Q: The target is an Immunity protein 35 domain-containing protein from Actinoplanes: MGRPPAEQFLPARPAPVVIPRERAVELAEAALPVSDPLLVVAAVEEHPLGWLISWQTPAFLRTGSIYDMVVGMGPYLVDGGDGSVHQIPVAELNGWEGRYLREVKGVPDPDPLRDEIATIVHRDGTLPAMRHLRRACPALTVTQAKAYVTAVRDTGDHPPELAALTRPEPERSRLGFTTLTGPALAW

The starting design is a 63-residue minibinder: SEEQKRLLEQLQTPISPKAYAEILEELLNMPPEAFTEDEKQLLKDNIEYFNNAVEEAEKRGGQ

A model of the two together, with the target as the first chain:
Amino acid sequence: MGRPPAEQFLPARPAPVVIPRERAVELAEAALPVSDPLLVVAAVEEHPLGWLISWQTPAFLRTGSIYDMVVGMGPYLVDGGDGSVHQIPVAELNGWEGRYLREVKGVPDPDPLRDEIATIVHRDGTLPAMRHLRRACPALTVTQAKAYVTAVRDTGDHPPELAALTRPEPERSRLGFTTLTGPALAW
Amino acid sequence: SEEQKRLLEQLQTPISPKAYAEILEELLNMPPEAFTEDEKQLLKDNIEYFNNAVEEAEKRGGQ
Repeated sequence: MGRPPAEQFLPARPAPVVIPRERAVELAEAALPVSDPLLVVAAVEEHPLGWLISWQTPAFLRTGSIYDMVVGMGPYLVDGGDGSVHQIPVAELNGWEGRYLREVKGVPDPDPLRDEIATIVHRDGTLPAMRHLRRACPALTVTQAKAYVTAVRDTGDHPPELAALTRPEPERSRLGFTTLTGPALAW
Repeated sequence: SEEQKRLLEQLQTPISPKAYAEILEELLNMPPEAFTEDEKQLLKDNIEYFNNAVEEAEKRGGQ
């Protein structure tokens, strides 16, 4: 796998997968608990992972008065692929997409260092890859660097025990995502 | 911590802007390792935003 193609024609962004906007609103409204004050859809935003649905009181939408306003609830995400509905934690809005992919969809975080090492070891061999790796991760011993490079060359991934020394600490989700509704259809 | 989780869970419910800002202030008073510097700045910005908005509304409303 080489570097990304500079001039390859690709769609700029995948279309929302299978859940259209109107369906996403229906799914989000069905997942919303009955509340006092009553909440209605305030905004619907397209997102690469699906649809972000924001909520507000009807009174605030009419008046704009902060006394009618509620806050606190993060937006709901309606997953674009399966229609499941999740509440995004308000205090964790920064970087939530990576946490969602990891914790809800089971998608591993990107590992740019591993990808760099794969390129270098294929192109230039083990010693240059080890040199690059040890520059990026000075705590690695020579033996660990060789094990890392060899595993990437042979399998495409580093040994699991070296993750703590070579990957950034993943951000911990303080509350985790609340799944309000599972996949909308059994397809 | 349990107190941090309790405060964060309150933020997940529909609450007034004043109550929201008060909870954010309590979160900022927790031990420094609880949040990154970027997260702390986001909390401060939100506190300022909502406190100012409530103050302006009180001036117009004559409370």

Where do they meet?

A: Every structure and binding outcome here is predicted, not measured. Binder Pro14, Ile15, Pro17, Tyr20 and Phe50 gather around a hydrophobic target loop, Met69 to Met73. The binder's first helix reaches target Pro89, Val90 and Leu175, while its third runs from target Arg174 to Ile66 and Tyr67.

Q: With that design as the reference, what about phenylalanine in place of Leu11, asparagine in place of Phe35 and glutamate in place of Ala57?

A: Leu11 grazes target Gly72, Met73 and Val90; Phe35 rests on target Arg174, and Ala57 on target Tyr67. Predicted affinity falls. No reliable pose emerges, so contacts cannot explain why.

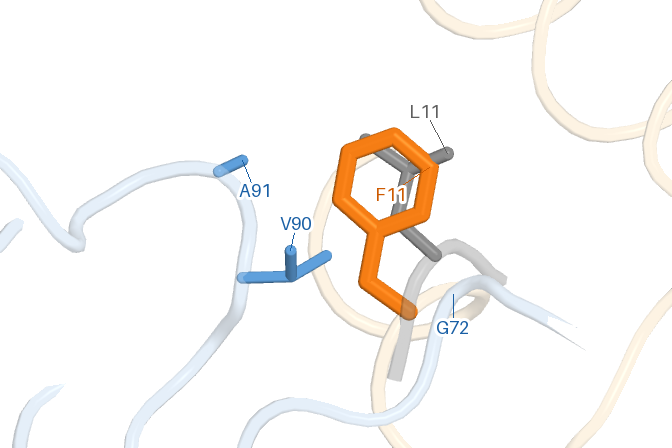
Phenylalanine (orange) in place of Leu11 (gray), with target Gly72, Val90 and Ala91 (blue). Only one of the repeated predictions is pictured each time, with dashes for its possible hydrogen bonds; only those that persist from model to model count as bonds in the text.

Q: And glycine in place of Ala34, valine in place of Phe35 and histidine in place of Phe50?

A: Ala34's backbone hydrogen-bonds to target Arg174, beside Phe35, and Phe50 lies against target Met69 and Val71. Predicted affinity is lower, and the binder's placement is uncertain. Losing two large hydrophobic side chains may weaken its packing.

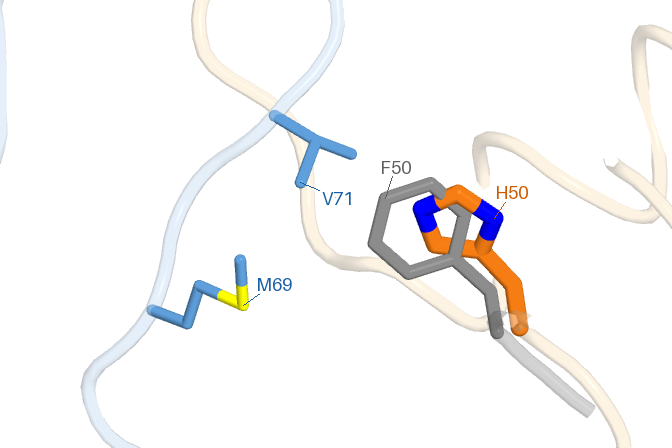
Histidine in place of Phe50, with target Met69 and Val71.

Q: What about isoleucine in place of both Glu9 and Leu11, with glycine in place of Ala34?

A: Glu9 skims target Leu175, Leu11 makes its light contacts, and Ala34 bonds to target Arg174. Predicted affinity is about the same, so the reference stays. Ile11 settles against target Val90, and Gly34 keeps the backbone bond, which needs no side chain.

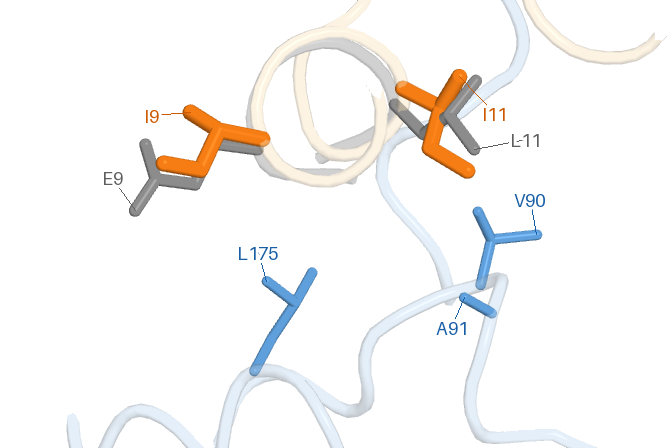
Isoleucine in place of Leu11 and Glu9, with target Val90, Ala91 and Leu175.

Q: Suppose a candidate has lysine in place of Glu9, tryptophan in place of Leu11 and tyrosine in place of Phe35?

A: The originals sit by target Leu175, Val90 and Arg174, respectively. Predicted affinity falls sharply, with no dependable pose. Tryptophan may be too bulky where isoleucine fits, but its effect is not isolated.

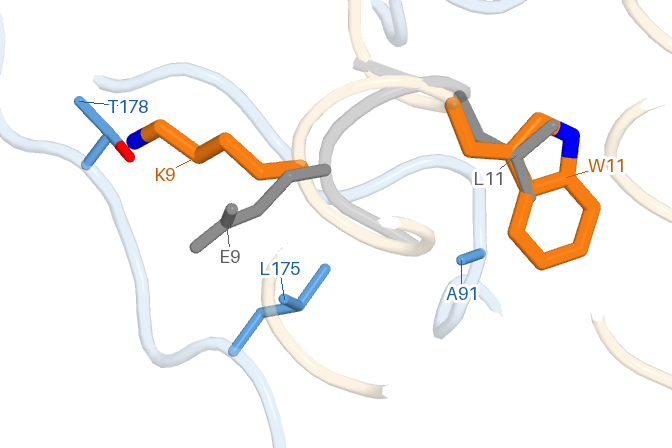
Tryptophan in place of Leu11 and lysine in place of Glu9, with target Ala91, Leu175 and Thr178.

Q: How about isoleucine in place of Thr13, serine in place of Pro14 and leucine in place of Tyr20?

A: Thr13 brushes the target's hydrophobic loop. Pro14 nestles against target Leu39, Val70 and Met73, and Tyr20 covers target Val71, Gly72 and Val90. Predicted affinity is far lower. The complex is unresolved, though removing both rings plausibly costs central packing.

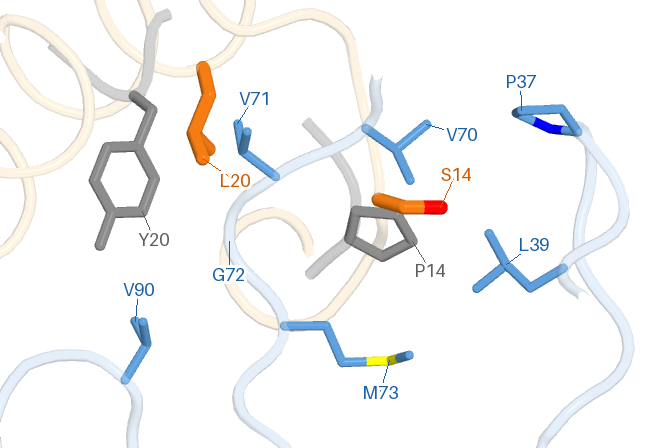
Serine in place of Pro14 and leucine in place of Tyr20, with target Leu39, Val70, Val71 and Val90.

Q: What does glutamate in place of Gln12 do alone?

A: Gln12 touches target Pro89 and Leu175, and hydrogen-bonds with target Gln87 and the Val90 backbone. Predicted affinity rises, making this candidate the reference. Glu12 bonds to the backbones of both target Val90 and Ala91, and binder Leu11 gains a backbone bond with target Met73. Val90 and Ala91 begin a helix, where free backbone NH groups likely suit a negative carboxylate.

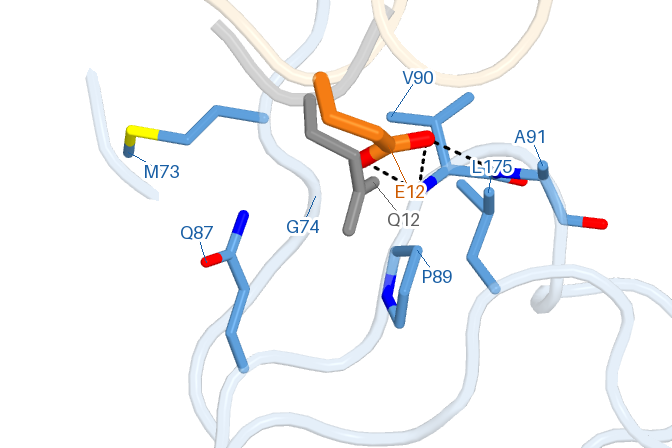
Glutamate in place of Gln12, with target Pro89, Val90, Ala91 and Leu175.

Q: Keeping Glu12, what about threonine in place of Glu9, tyrosine in place of Pro14 and glutamine in place of Glu39?

A: Glu9 hardly reaches target Leu175, Pro14 occupies its hydrophobic patch, and Glu39 forms a salt bridge with target Arg174. Predicted affinity falls steeply. Without a trustworthy pose, crowding by tyrosine and loss of the charge pair are only possibilities.

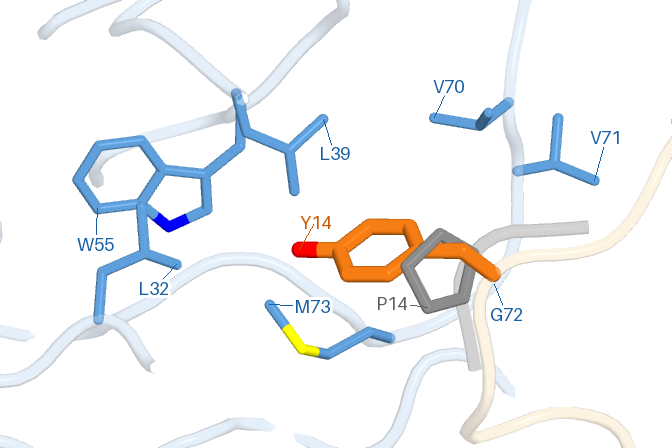
Tyrosine in place of Pro14, with target Leu39, Trp55, Val70 and Met73.

Q: And proline in place of Glu37, tyrosine in place of Phe50 and isoleucine in place of Val54?

A: Glu37 has no lasting target contact, Phe50 meets target Met69 and Val71, and Val54 grazes target Ile66 and Tyr67. Predicted affinity is higher, and all three mutations join the reference. Their contacts are essentially unchanged and do not explain the gain. Proline might steady the start of the binder's third helix.

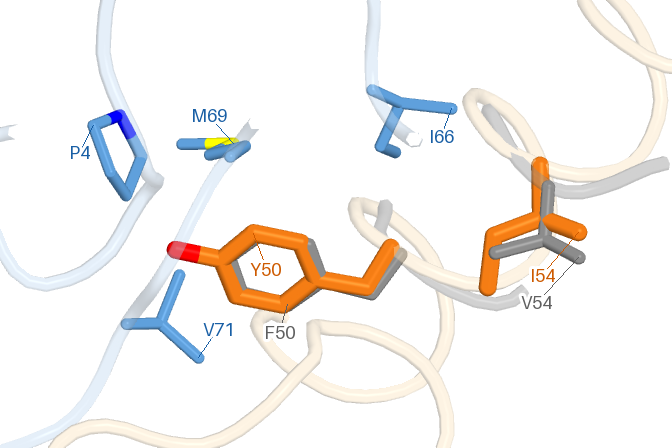
Tyrosine in place of Phe50 and isoleucine in place of Val54, with target Ile66, Met69 and Val71.

Q: What follows from glutamine in place of Glu39, with lysine in place of both Asp45 and Glu58?

A: Glu39 pairs with target Arg174, Asp45 has no consistent partner, and Glu58 skims target Tyr67. This candidate's predicted affinity is lower. Gln39 makes a hydrogen bond instead of the salt bridge, and the lysines add no contacts. A more positive helix probably suits the target's arginine less well.

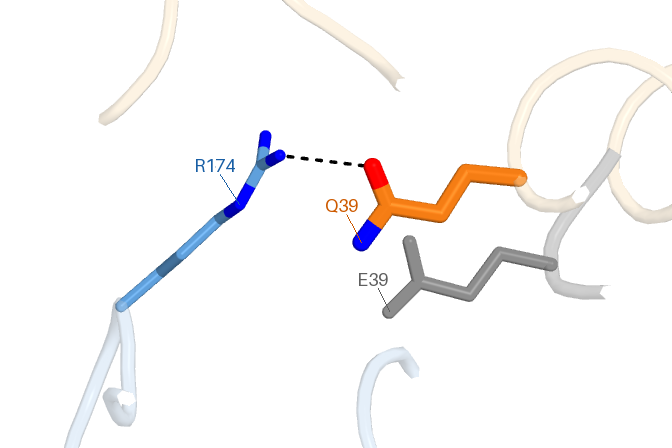
Glutamine in place of Glu39, with target Arg174.

Q: How about valine in place of Pro14, tryptophan in place of Ala34 and methionine in place of Tyr50?

A: Pro14 contacts target Leu39, Val70 and Met73; Ala34, target Arg174; and Tyr50, target Met69 and Val71. Predicted affinity is much lower. Val14 trades Leu39 for target Pro37, and Met50 loses Met69, although Trp34 adds packing against Arg174. Losing proline's rigidity may matter, but the mutations cannot be separated.

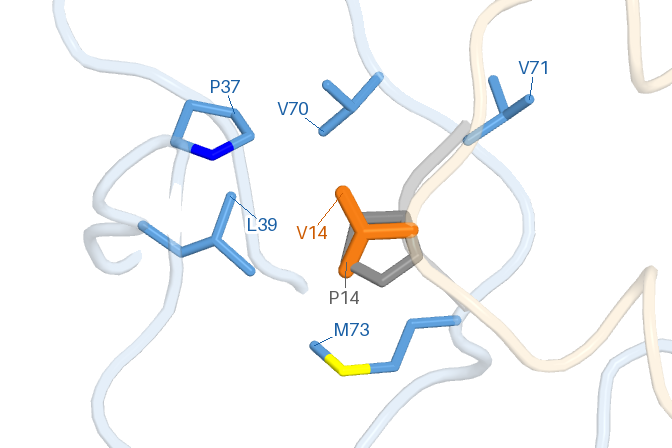
Valine in place of Pro14, with target Pro37, Leu39, Val70 and Met73.

Q: And aspartate in place of Pro14, phenylalanine in place of Leu42 and glycine in place of Ile54?

A: Pro14 sits in the same patch, Leu42 just reaches target Asn94, and Ile54 brushes target Ile66 and Tyr67. Predicted affinity falls a long way, and no convincing pose appears. Burying a charge could be costly, and glycine could loosen the helix.

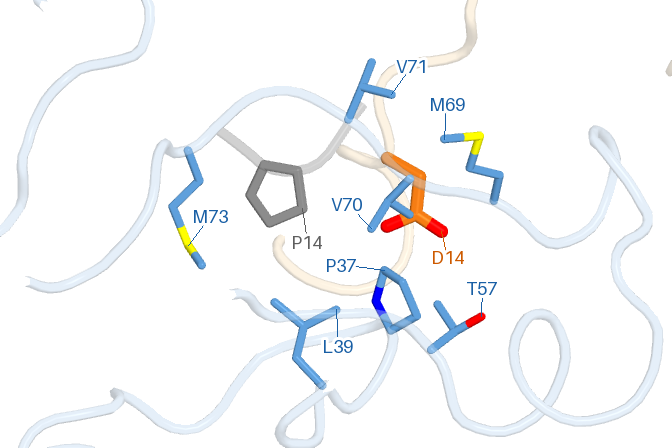
Aspartate in place of Pro14, overlaid on the reference pose, with target Leu39, Val70 and Met73.

Q: What about just glutamine in place of Pro17?

A: Pro17 leans on target Ile66 and Met69. Predicted affinity is far lower, with no reliable placement. This proline likely supplies a compact nonpolar surface and shapes the start of the binder's second helix, jobs that flexible, polar glutamine would do poorly.

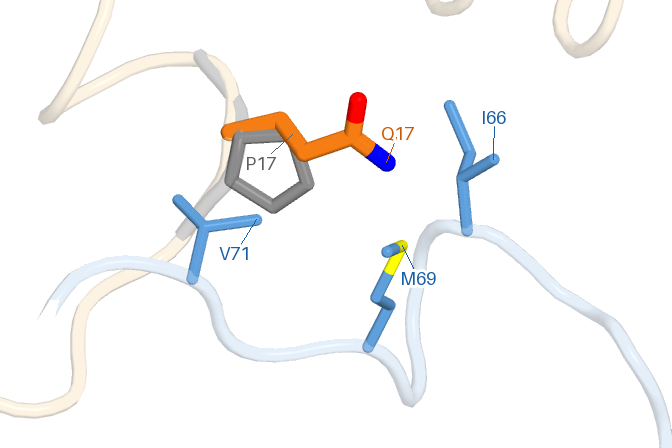
Glutamine in place of Pro17, with target Ile66, Met69 and Val71.

Q: What if phenylalanine returns in place of Tyr50?

A: Tyr50 lies against target Met69 and Val71. Predicted affinity holds about level, and the reference keeps tyrosine. Phe50 retains only the Val71 contact, yet the hydroxyl seems dispensable, suggesting that the earlier gain owes more to binder Pro37, Ile54 or both.

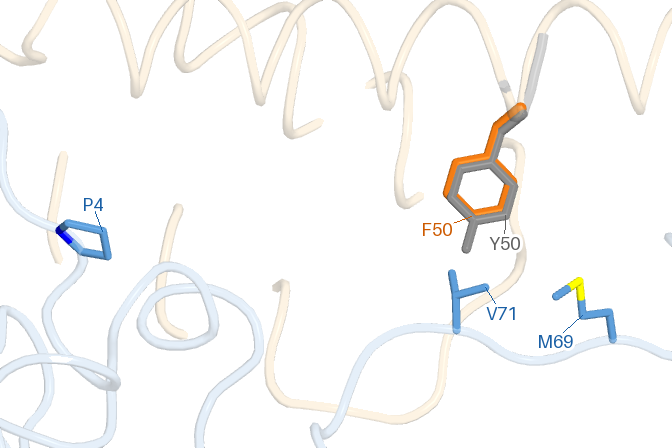
Phenylalanine in place of Tyr50, with target Pro4, Met69 and Val71.

Q: How does glutamate in place of both Gln41 and Lys44 fare, with valine in place of Asn46?

A: None of the originals touches the target consistently. Predicted affinity rises, and this becomes the reference. The pose shifts: Glu41 forms a salt bridge with target Arg174, Val46 rests on target Ala91, and Glu44 remains without a steady partner. Binder Asp38 pairs with target Arg172 and, like binder Leu42, presses against Arg174. Meanwhile, binder Leu8 leaves target Arg174 and Leu175, and Leu11 loses its bond to target Met73. Better charge matching and new nonpolar packing probably outweigh those losses.

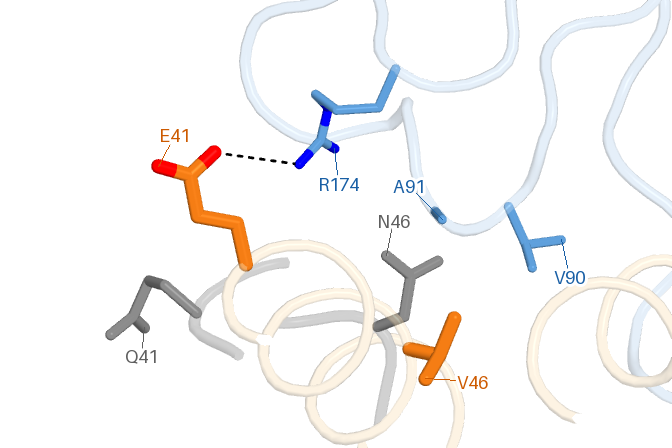
Valine in place of Asn46 and glutamate in place of Gln41, with target Val90, Ala91 and Arg174 and the earlier binder overlaid on the candidate's pose.

Q: And valine in place of Ile15?

A: Ile15 hydrogen-bonds to target Val71, backbone to backbone. Predicted affinity is little changed, so isoleucine stays. Val15 makes the same bond, presumably because a similar branched side chain preserves the backbone's shape.

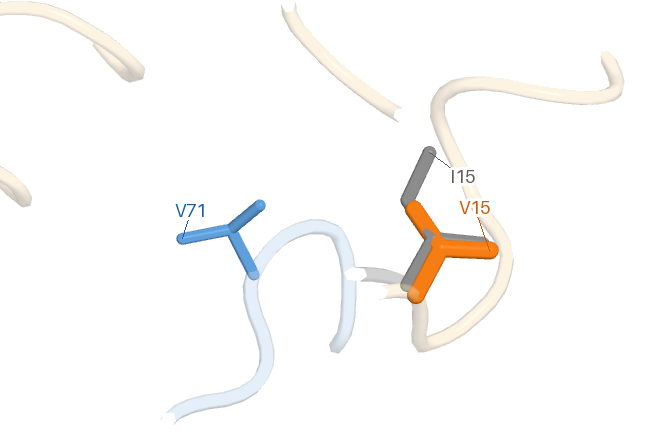
Valine in place of Ile15, with target Val71.

Q: Which design comes out best overall?

A: The one carrying Glu12, Pro37, Glu41, Glu44, Val46, Tyr50 and Ile54. Its predicted affinity is far higher than the starting design's, and its interface is modelled with confidence.

Its sequence is: SEEQKRLLEQLETPISPKAYAEILEELLNMPPEAFTPDEKELLEDVIEYYNNAIEEAEKRGGQ

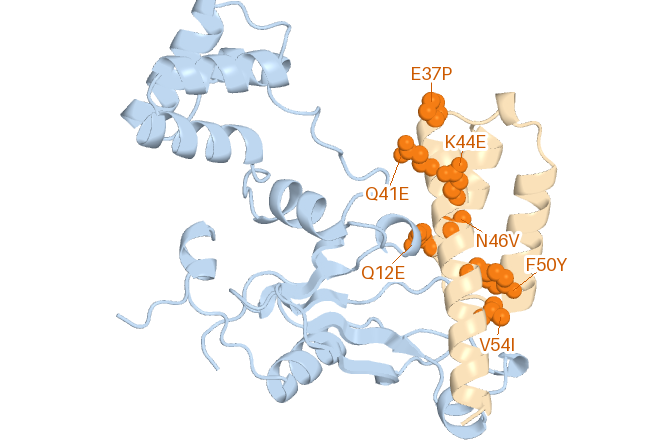
The final complex, with the target pale blue, the binder pale orange and side chains that differ from the start as orange spheres.

Q: So what does this target want from a binder?

A: The predictions favor close nonpolar packing around the target's Met69 to Met73 loop. The binder supplies Pro14, Pro17, the aromatic rings of Tyr20 and Tyr49, and a backbone hydrogen bond from isoleucine or valine at 15. Glutamate at 12 suits the backbone of target Val90 and Ala91.

They also favor an acidic third helix with nonpolar patches. In the final model, binder Asp38, Glu41 and Asp45 pair with target Arg172 or Arg174, while Asp45 and Glu48 hydrogen-bond to target Asn94. Binder Leu42 meets target Leu175, Val46 meets target Ala91, and Ala57 and Arg60 meet target Phe60.

The clearest thing to avoid is glutamine in place of Pro17. The predictions also disfavor replacing Pro14 or Phe35, putting an aromatic residue at 11, and making the third helix more positive, though those warnings all come from candidates with several mutations.